# Nanobody variants against a HIT domain-containing protein

The target was a HIT domain-containing protein with the sequence: MDDCIFCKIAKGEIPSDKVYEDDEVLAFLDISPKVPGHTLLIPKQHYPWFEDLPDELLDKVFRAAKRIAKDMKKDSSVGYVQVSVVGKDVPHAHVHLLPQKGISKASAL

Starting nanobody, numbered sequentially along the chain: QLQLVESGGGLVQAGGSMRLSCAASRNADFIVMGWHRQAPGKQRELVAKIIYSFPHYADSVKGRFTISRDNTKNTVYLQMNSLKVEDTAVYYCAAKSNDERYDYWGQGTQVTVSS

Modelled complex:
Amino acid sequence: MDDCIFCKIAKGEIPSDKVYEDDEVLAFLDISPKVPGHTLLIPKQHYPWFEDLPDELLDKVFRAAKRIAKDMKKDSSVGYVQVSVVGKDVPHAHVHLLPQKGISKASAL
Amino acid sequence: QLQLVESGGGLVQAGGSMRLSCAASRNADFIVMGWHRQAPGKQRELVAKIIYSFPHYADSVKGRFTISRDNTKNTVYLQMNSLKVEDTAVYYCAAKSNDERYDYWGQGTQVTVSS
Repeated sequence: MDDCIFCKIAKGEIPSDKVYEDDEVLAFLDISPKVPGHTLLIPKQHYPWFEDLPDELLDKVFRAAKRIAKDMKKDSSVGYVQVSVVGKDVPHAHVHLLPQKGISKASAL
Repeated sequence: QLQLVESGGGLVQAGGSMRLSCAASRNADFIVMGWHRQAPGKQRELVAKIIYSFPHYADSVKGRFTISRDNTKNTVYLQMNSLKVEDTAVYYCAAKSNDERYDYWGQGTQVTVSS
């Protein structure tokens, strides 16, 4: 907790390029993005894993993910938003939001 | 070639208001749009930026300036209220497209605040 980089970002001790913020969650641009606009969404409270989130906080995280994804899709070049929970690199629950250019579904599925 | 076109600069008395506009010459969906300024003999500094719909402000302008954007036209606005002489500078529009190969800058517009 004292050495958690996402806790420091949530407290404002490390600056971030915020995309969304309320009392319980924070979203900010990834500094090493996989795609333009790659965003990390975190609870401000420290929970090491996604499955550690209390149900009410989990709901708030994913409602924020929905709101942010809608905002990303106002950009006409964004075809869909990939939402991923991986969590191995930093032991603080986080959701990846990856705005993707349009993709043909003809070869997928 | 895509260009950012600024408008709205000029001379204003201290305590007054001014609105800057910046439009892309064609549709280009920008993740980040914003304003920087450079006063004579000083380095260019961030004034405000907007990432999707979330605004960021330099401390020196918080509560006085408001950034907004119109995604349909790729236009960003800076509403400047309670202007001070210290706000005198050339104001540059900037944007970062979804194609991270490019950063775009406008030509700059002079804002002069007289006492």

All structures and changes in binding described here were predicted by computer, and none was measured in the laboratory.

## Aromatic and polar contacts of the binder loops

The edit F54→S was predicted to worsen binding greatly relative to the starting design, which served as the initial reference. In CDR2 of the binder, F54 had lain across target K18, V19, Y20 and E21, a stretch that is mostly strand. The serine variant could not be placed reliably on the target, so its contacts were unknown. Serine is much smaller and more polar than phenylalanine, and it probably left this surface uncovered.

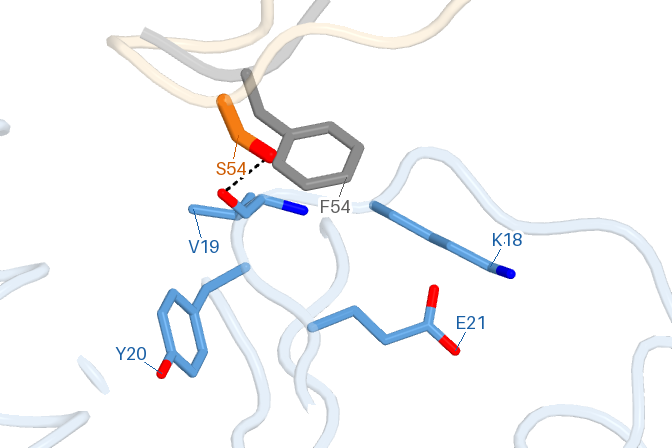
F54→S beside target K18, V19, Y20 and E21, with the old side chain in gray, the new one in orange and target residues in blue. Dashes in these pictures mark polar contacts in a single prediction; some don't hold up in repeat predictions, and the text doesn't count them.

The modelled grip of the I31→L + Y52→H variant loosened sharply. In the reference, binder I31 in CDR1 rested against target P36, while binder Y52 in CDR2 touched both V19 on a target strand and M72 on a target helix. No dependable arrangement emerged for the variant. Leucine branches differently from isoleucine, and histidine offers a smaller, more polar ring than tyrosine. Either could have disturbed a nonpolar contact, and their effects could not be separated.

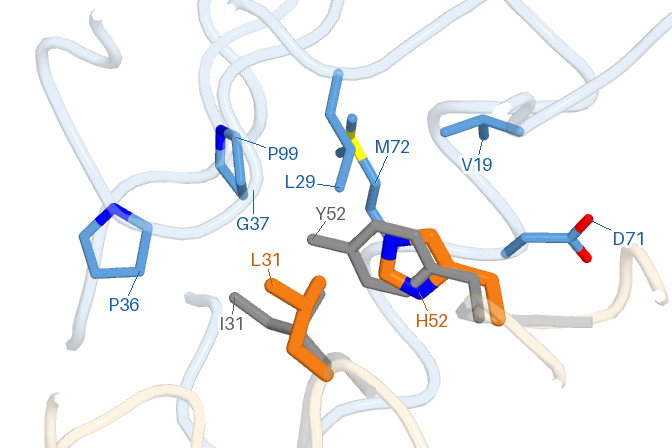
I31→L + Y52→H among target residues including V19, P36, G37 and M72.

Y52→F, made alone, gave what was expected to be a far worse binder. Phenylalanine retained the ring that had met target V19 and M72, yet the binder's position became uncertain. Because the edit removed only the hydroxyl, that group appeared to matter, although the contacts of Y52 in the starting design did not show why.

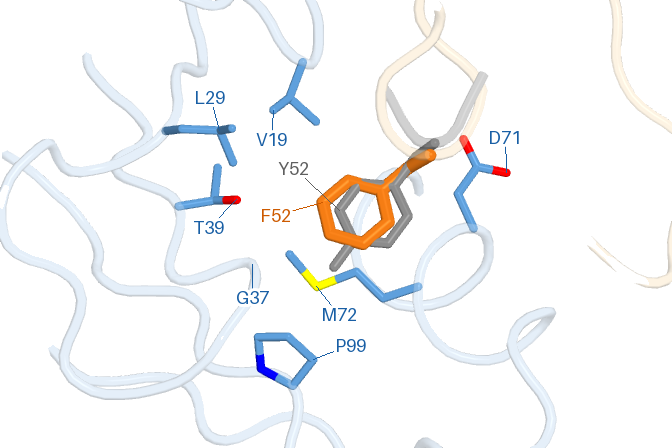
Y52→F with target V19, G37, T39 and M72 among the surrounding residues.

The edit N98→D was made in CDR3, and the computed outcome was a decline in binding. Binder N98 had formed hydrogen bonds with D75 and S77 in a target loop, whereas the variant yielded no trustworthy complex. Aspartate has nearly the shape of asparagine, but it lacks the amide hydrogen bond donor and carries a negative charge. Both features plausibly suited it poorly to a site beside target D75.

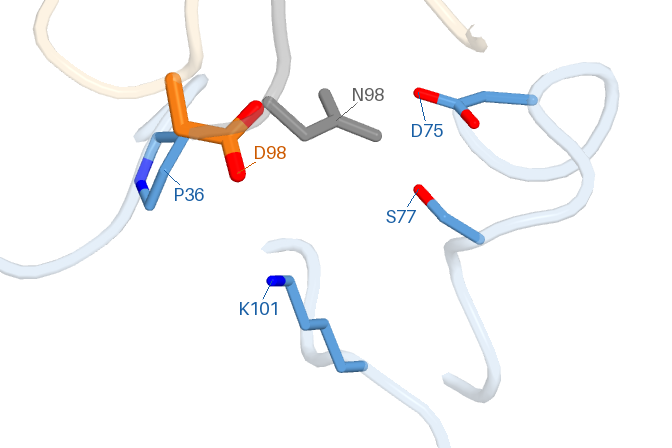
N98→D near target P36, D75, S77 and K101, with the variant laid onto the reference pose.

Following Y52→F + N98→D, the complex showed impaired binding in the prediction. The pair altered both the ring against target V19 and M72 and the amide bonded to target D75 and S77, and the new contacts could not be established. The decline was milder than with Y52→F alone, so the penalties did not simply add, for reasons the contacts did not reveal.

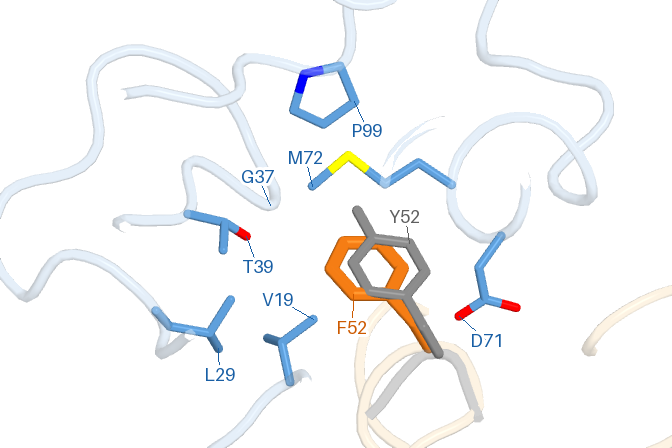
The Y52→F edit of the paired variant, near target V19, G37, D71 and M72.

The sequence containing S53→N was predicted to bind more loosely. Binder S53 had engaged D71 on the target helix through both backbone and side-chain hydrogen bonds. Asparagine can also form such bonds, but its greater length may have spoiled a geometry suited to a short hydroxyl; the variant's placement was too uncertain to confirm this. The starting design remained the reference.

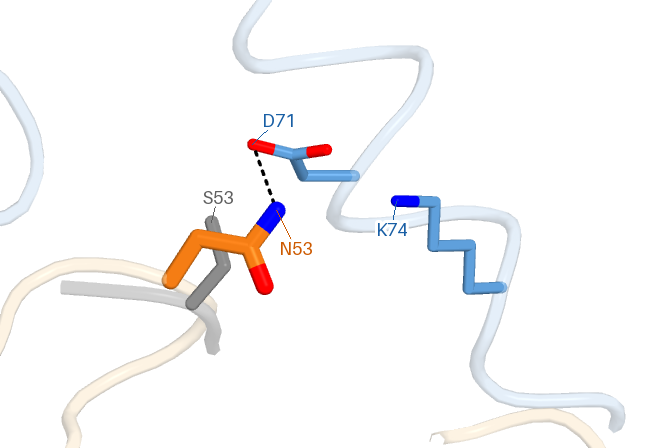
S53→N next to target D71 and K74.

## The target loops around P36 and D75

The edit I31→Y improved predicted binding. Where isoleucine had touched only target P36, tyrosine lay against both P36 and G37. A proline ring followed by a glycine offers an accessible surface for a flat aromatic side chain, and wider coverage of that loop was a likely source of the gain. This variant became the reference.

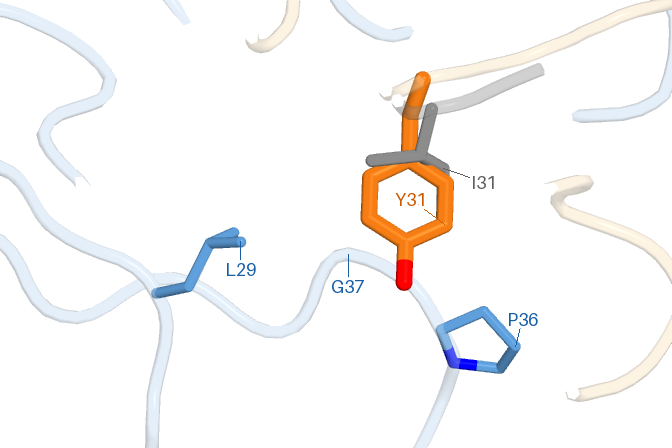
I31→Y against target L29, P36 and G37.

The computed grip of the F54→K + N98→Y variant tightened. Binder K54 stayed against target K18 and V19, presumably through the nonpolar part of its side chain, but gave up the contacts that phenylalanine had made with Y20 and E21. Binder N98 had by now engaged only target D75. Tyrosine preserved that contact and its hydrogen bond while extending over target S77, V78 and P99.

Elsewhere, binder Y52 gained a hydrogen bond to the backbone of target G37, and binder D29 gained one to target S77 while losing its packing against S76. The broader reach of Y98 offered an explanation, but this variant alone could not apportion the credit. Both edits were carried into the new reference.

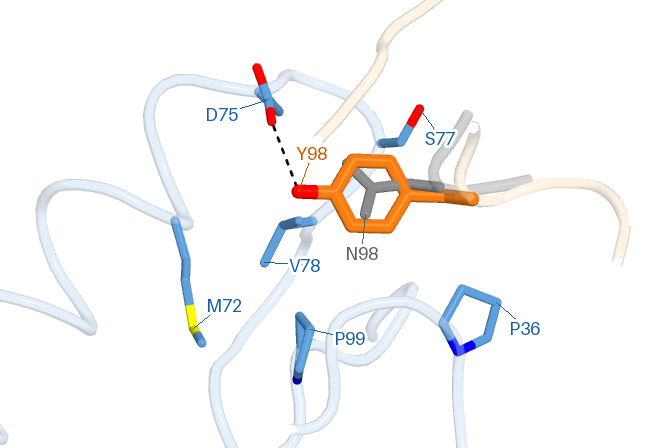
The N98→Y edit of the paired variant, among target D75, S77, V78 and P99.

Y98→N, a reversion that left K54 in place, was predicted to give a far worse binder. Asparagine still formed a hydrogen bond with target D75, but the packing against D75, S77, V78 and P99 disappeared, as did the bond between binder Y52 and target G37. This comparison isolated position 98 and suggested that the ring's coverage of the target loops contributed much that the hydrogen bond alone could not. Y98 was retained.

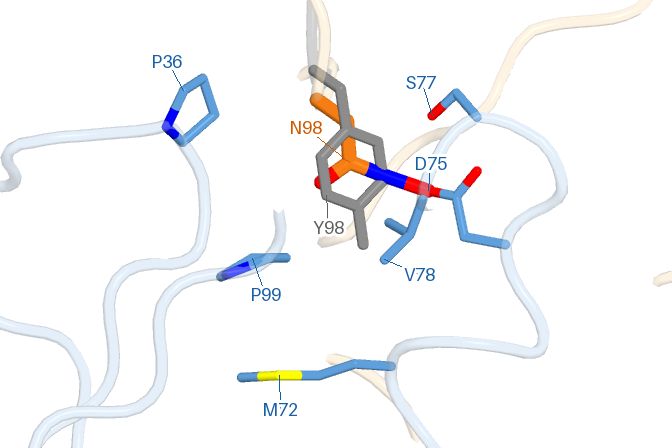
Y98→N beside target D75, S77, V78 and P99.

## Contacts near target K18 and S77

The edit I51→Y was introduced in CDR2, and the modelled result was a steep decline. Binder I51 had fitted against target D17 and L29, and with tyrosine there the binder had no well-defined position on the target. The site may have lacked room for a long, rigid ring. The substitution that had helped at position 31 thus did not transfer to position 51.

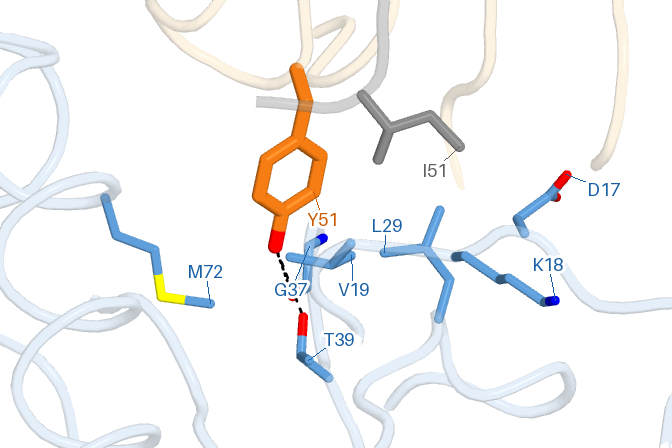
I51→Y surrounded by target residues including D17, V19, L29 and T39.

Following D29→K, predicted binding was severely impaired. Binder D29 in CDR1 sat close to the like charge of target D75, so a positive residue might have seemed the better match. However, the aspartate also formed hydrogen bonds with the backbones and side chains of target S76 and S77. Lysine remained against D75 and S77 but made none of those bonds and no salt bridge, and binder Y98 lost its hydrogen bond to D75.

New contacts from binder R101 to target P36 and the backbone of target K34 did not compensate. Accepting hydrogen bonds from the serine pair was apparently worth more than relieving the charge repulsion.

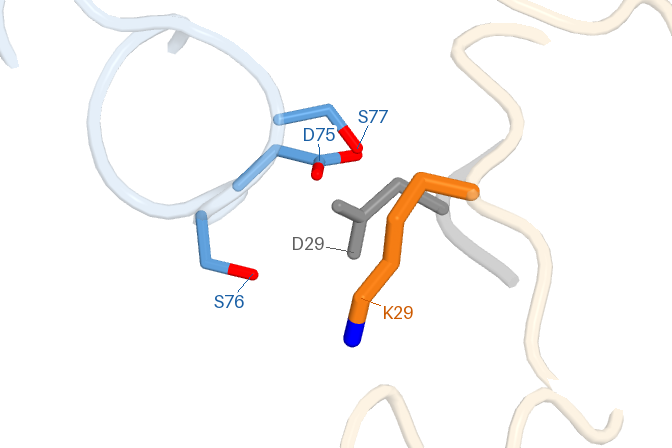
D29→K facing target D75, S76 and S77.

The sequence containing H56→N bound more tightly in the prediction. Histidine and asparagine at this CDR2 position both rested against target K18 and formed a hydrogen bond with its backbone, so the contacts did not explain the gain. The smaller amide may simply have made the same bond more comfortably. N56 joined Y31, K54 and Y98 in the reference.

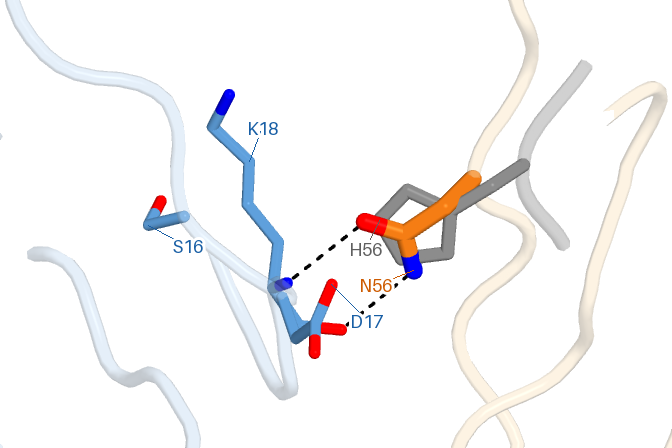
H56→N alongside target S16, D17 and K18.

The edit D29→F greatly worsened computed binding and shifted the binder on the target. Phenylalanine lay against target M72 and D75, with none of the aspartate's hydrogen bonds to S76 and S77. In the shifted complex, binder N27 bonded to target D75, and binder F30 took the place of Y31 on target P36 and G37. Binder N56 also lost its bond to the target K18 backbone. Together with the lysine variant, this suggested that the polar network of D29 was hard to replace with either a positive charge or nonpolar bulk.

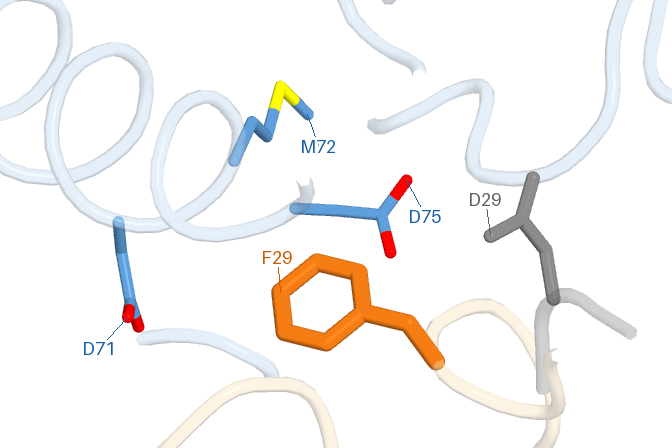
D29→F near target D71, M72 and D75, with the old binder laid onto the new pose.

## CDR2 between the target strand and helix

Y52→D produced what was expected to be a much weaker binder. In the reference, binder Y52 spanned target V19 and M72 and formed a hydrogen bond with the backbone of G37. No reliable complex was obtained with aspartate. The edit removed the ring and would have set a short, charged group beside nonpolar side chains, which probably accounted for the loss.

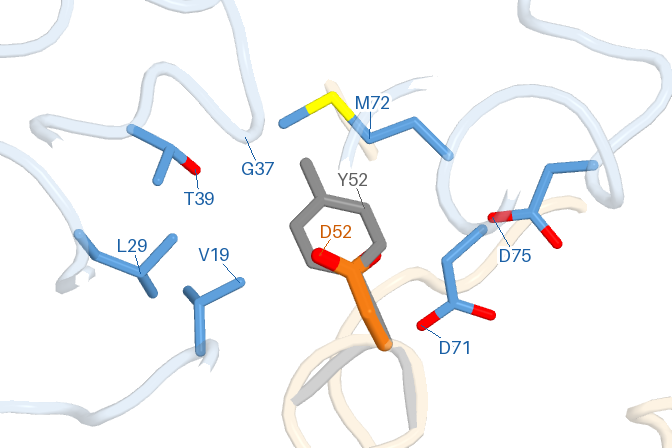
Y52→D among target V19, G37, D71 and M72, with the variant laid onto the reference pose.

The edit K54→M was made, and the predicted outcome was essentially no change. Methionine touched target K18 and V19 just as lysine had, which implied that the positive charge mattered little. Phenylalanine, lysine and methionine all offer an extended nonpolar surface that serine lacks, although serine had been tested in a different background. The reference kept K54.

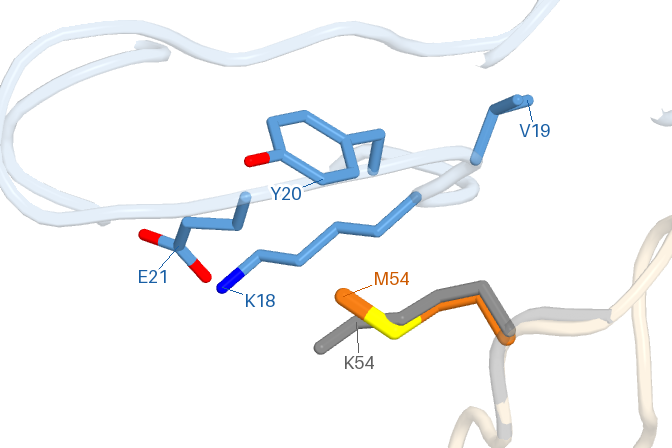
K54→M beside target K18, V19, Y20 and E21.

Following S53→I, the modelled complex showed strongly impaired binding. Isoleucine made contact with target D71 and M72, but the hydrogen bonds that serine had formed with D71 were gone. Covering a carboxylate with a nonpolar group while removing its bonding partner is generally costly. Since the polar asparagine had also fared worse than serine, the site appeared to favor both small size and a hydroxyl.

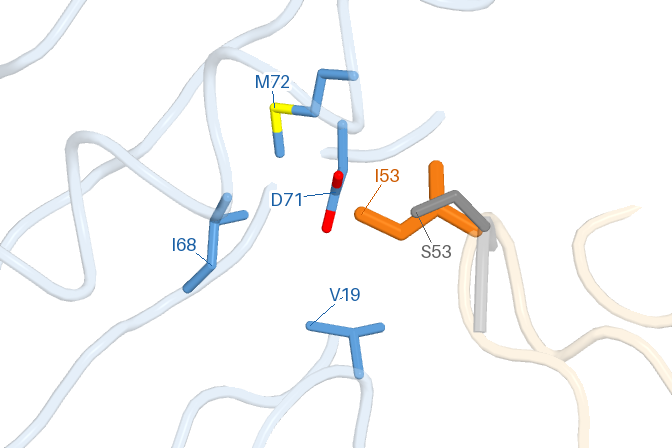
S53→I near target V19, I68, D71 and M72, with the old binder laid onto the new pose.

The sequence containing Y52→T was computed to bind far more loosely, and its position on the target was unresolved. Threonine has a hydroxyl but was probably too short to span target V19 and M72 and reach the G37 backbone as tyrosine had. Phenylalanine had earlier supplied the ring without the hydroxyl, so the results at this position were consistent with a need for both.

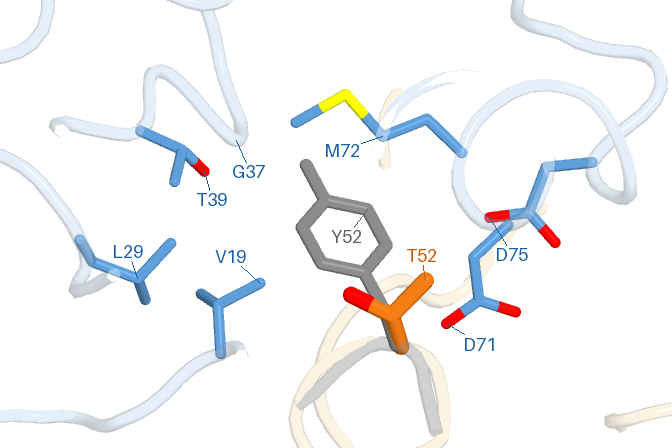
Y52→T among target V19, G37, T39 and M72, with the variant laid onto the reference pose.

## Binder residues facing target P36

The predicted grip of the S97→W variant loosened greatly. Binder S97 in CDR3 had only grazed target P36, and tryptophan made similarly slight contact with target S77. The larger differences lay elsewhere. Binder Y98 gained hydrogen bonds to the backbones of target P99 and K101, and the packing of binder D29 moved from target S77 to S76. Binder Y52, meanwhile, lost its contact with target V19 and its bond to G37. The bulky ring seemed to disturb established contacts while adding little of its own.

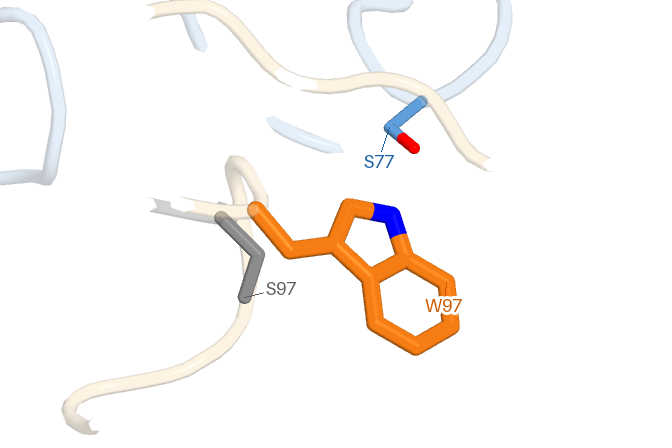
S97→W next to target S77.

Y31→D gave a far worse binder in the prediction. In the current reference, binder Y31 covered target L29 as well as P36 and G37, whereas the aspartate variant could not be positioned with confidence. A small, charged side chain was probably a poor match for this largely nonpolar patch, in keeping with the earlier advantage of tyrosine over isoleucine. The reference was unchanged.

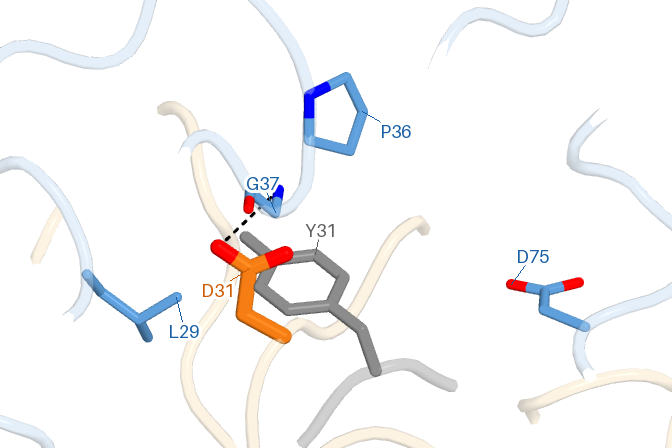
Y31→D near target L29, P36, G37 and D75.

## The interface as a whole

The best design carried I31→Y + F54→K + H56→N + N98→Y. It was predicted to bind far better than the starting design, and its interface was modelled with confidence.

Its sequence was: QLQLVESGGGLVQAGGSMRLSCAASRNADFYVMGWHRQAPGKQRELVAKIIYSKPNYADSVKGRFTISRDNTKNTVYLQMNSLKVEDTAVYYCAAKSYDERYDYWGQGTQVTVSS

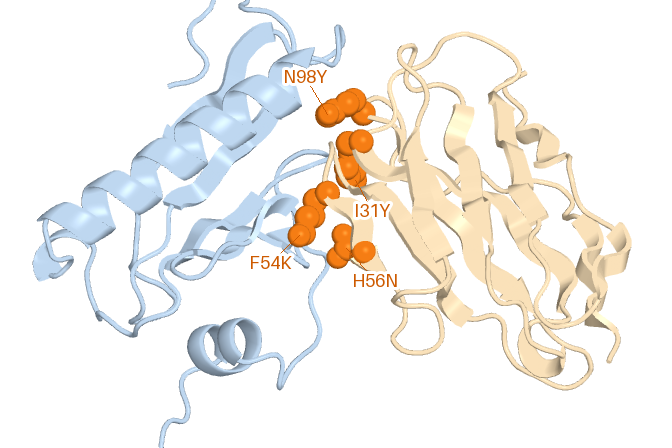
The whole final complex, with the target in pale blue, the binder in pale orange and the side chains that differ from the start as orange spheres.

The predictions favored tyrosine at binder positions 31, 52 and 98. Y31 covered target L29, P36 and G37; Y52 spanned target V19 and M72 while bonding to the G37 backbone; and Y98 bonded to target D75 while covering S77, V78 and P99. Around these rings, compact polar residues were preferred: aspartate at 29 for target S76 and S77, serine at 53 for target D71, and asparagine at 56 for the target K18 backbone. Position 51 favored isoleucine over tyrosine, and position 54 accepted either lysine or methionine against target K18 and V19. Salt bridges from binder K49, K73 and D99 to target D17, D75 and K101, respectively, were also present, but no variant tested them.

The predictions disfavored added bulk at binder positions 51, 53 and 97, serine at 54, aspartate at 31, 52 or 98, and every replacement tried for Y52, even phenylalanine. They also argued against exchanging D29 merely because it lay near another acid, since its hydrogen bonds to the target loop appeared to outweigh that cost.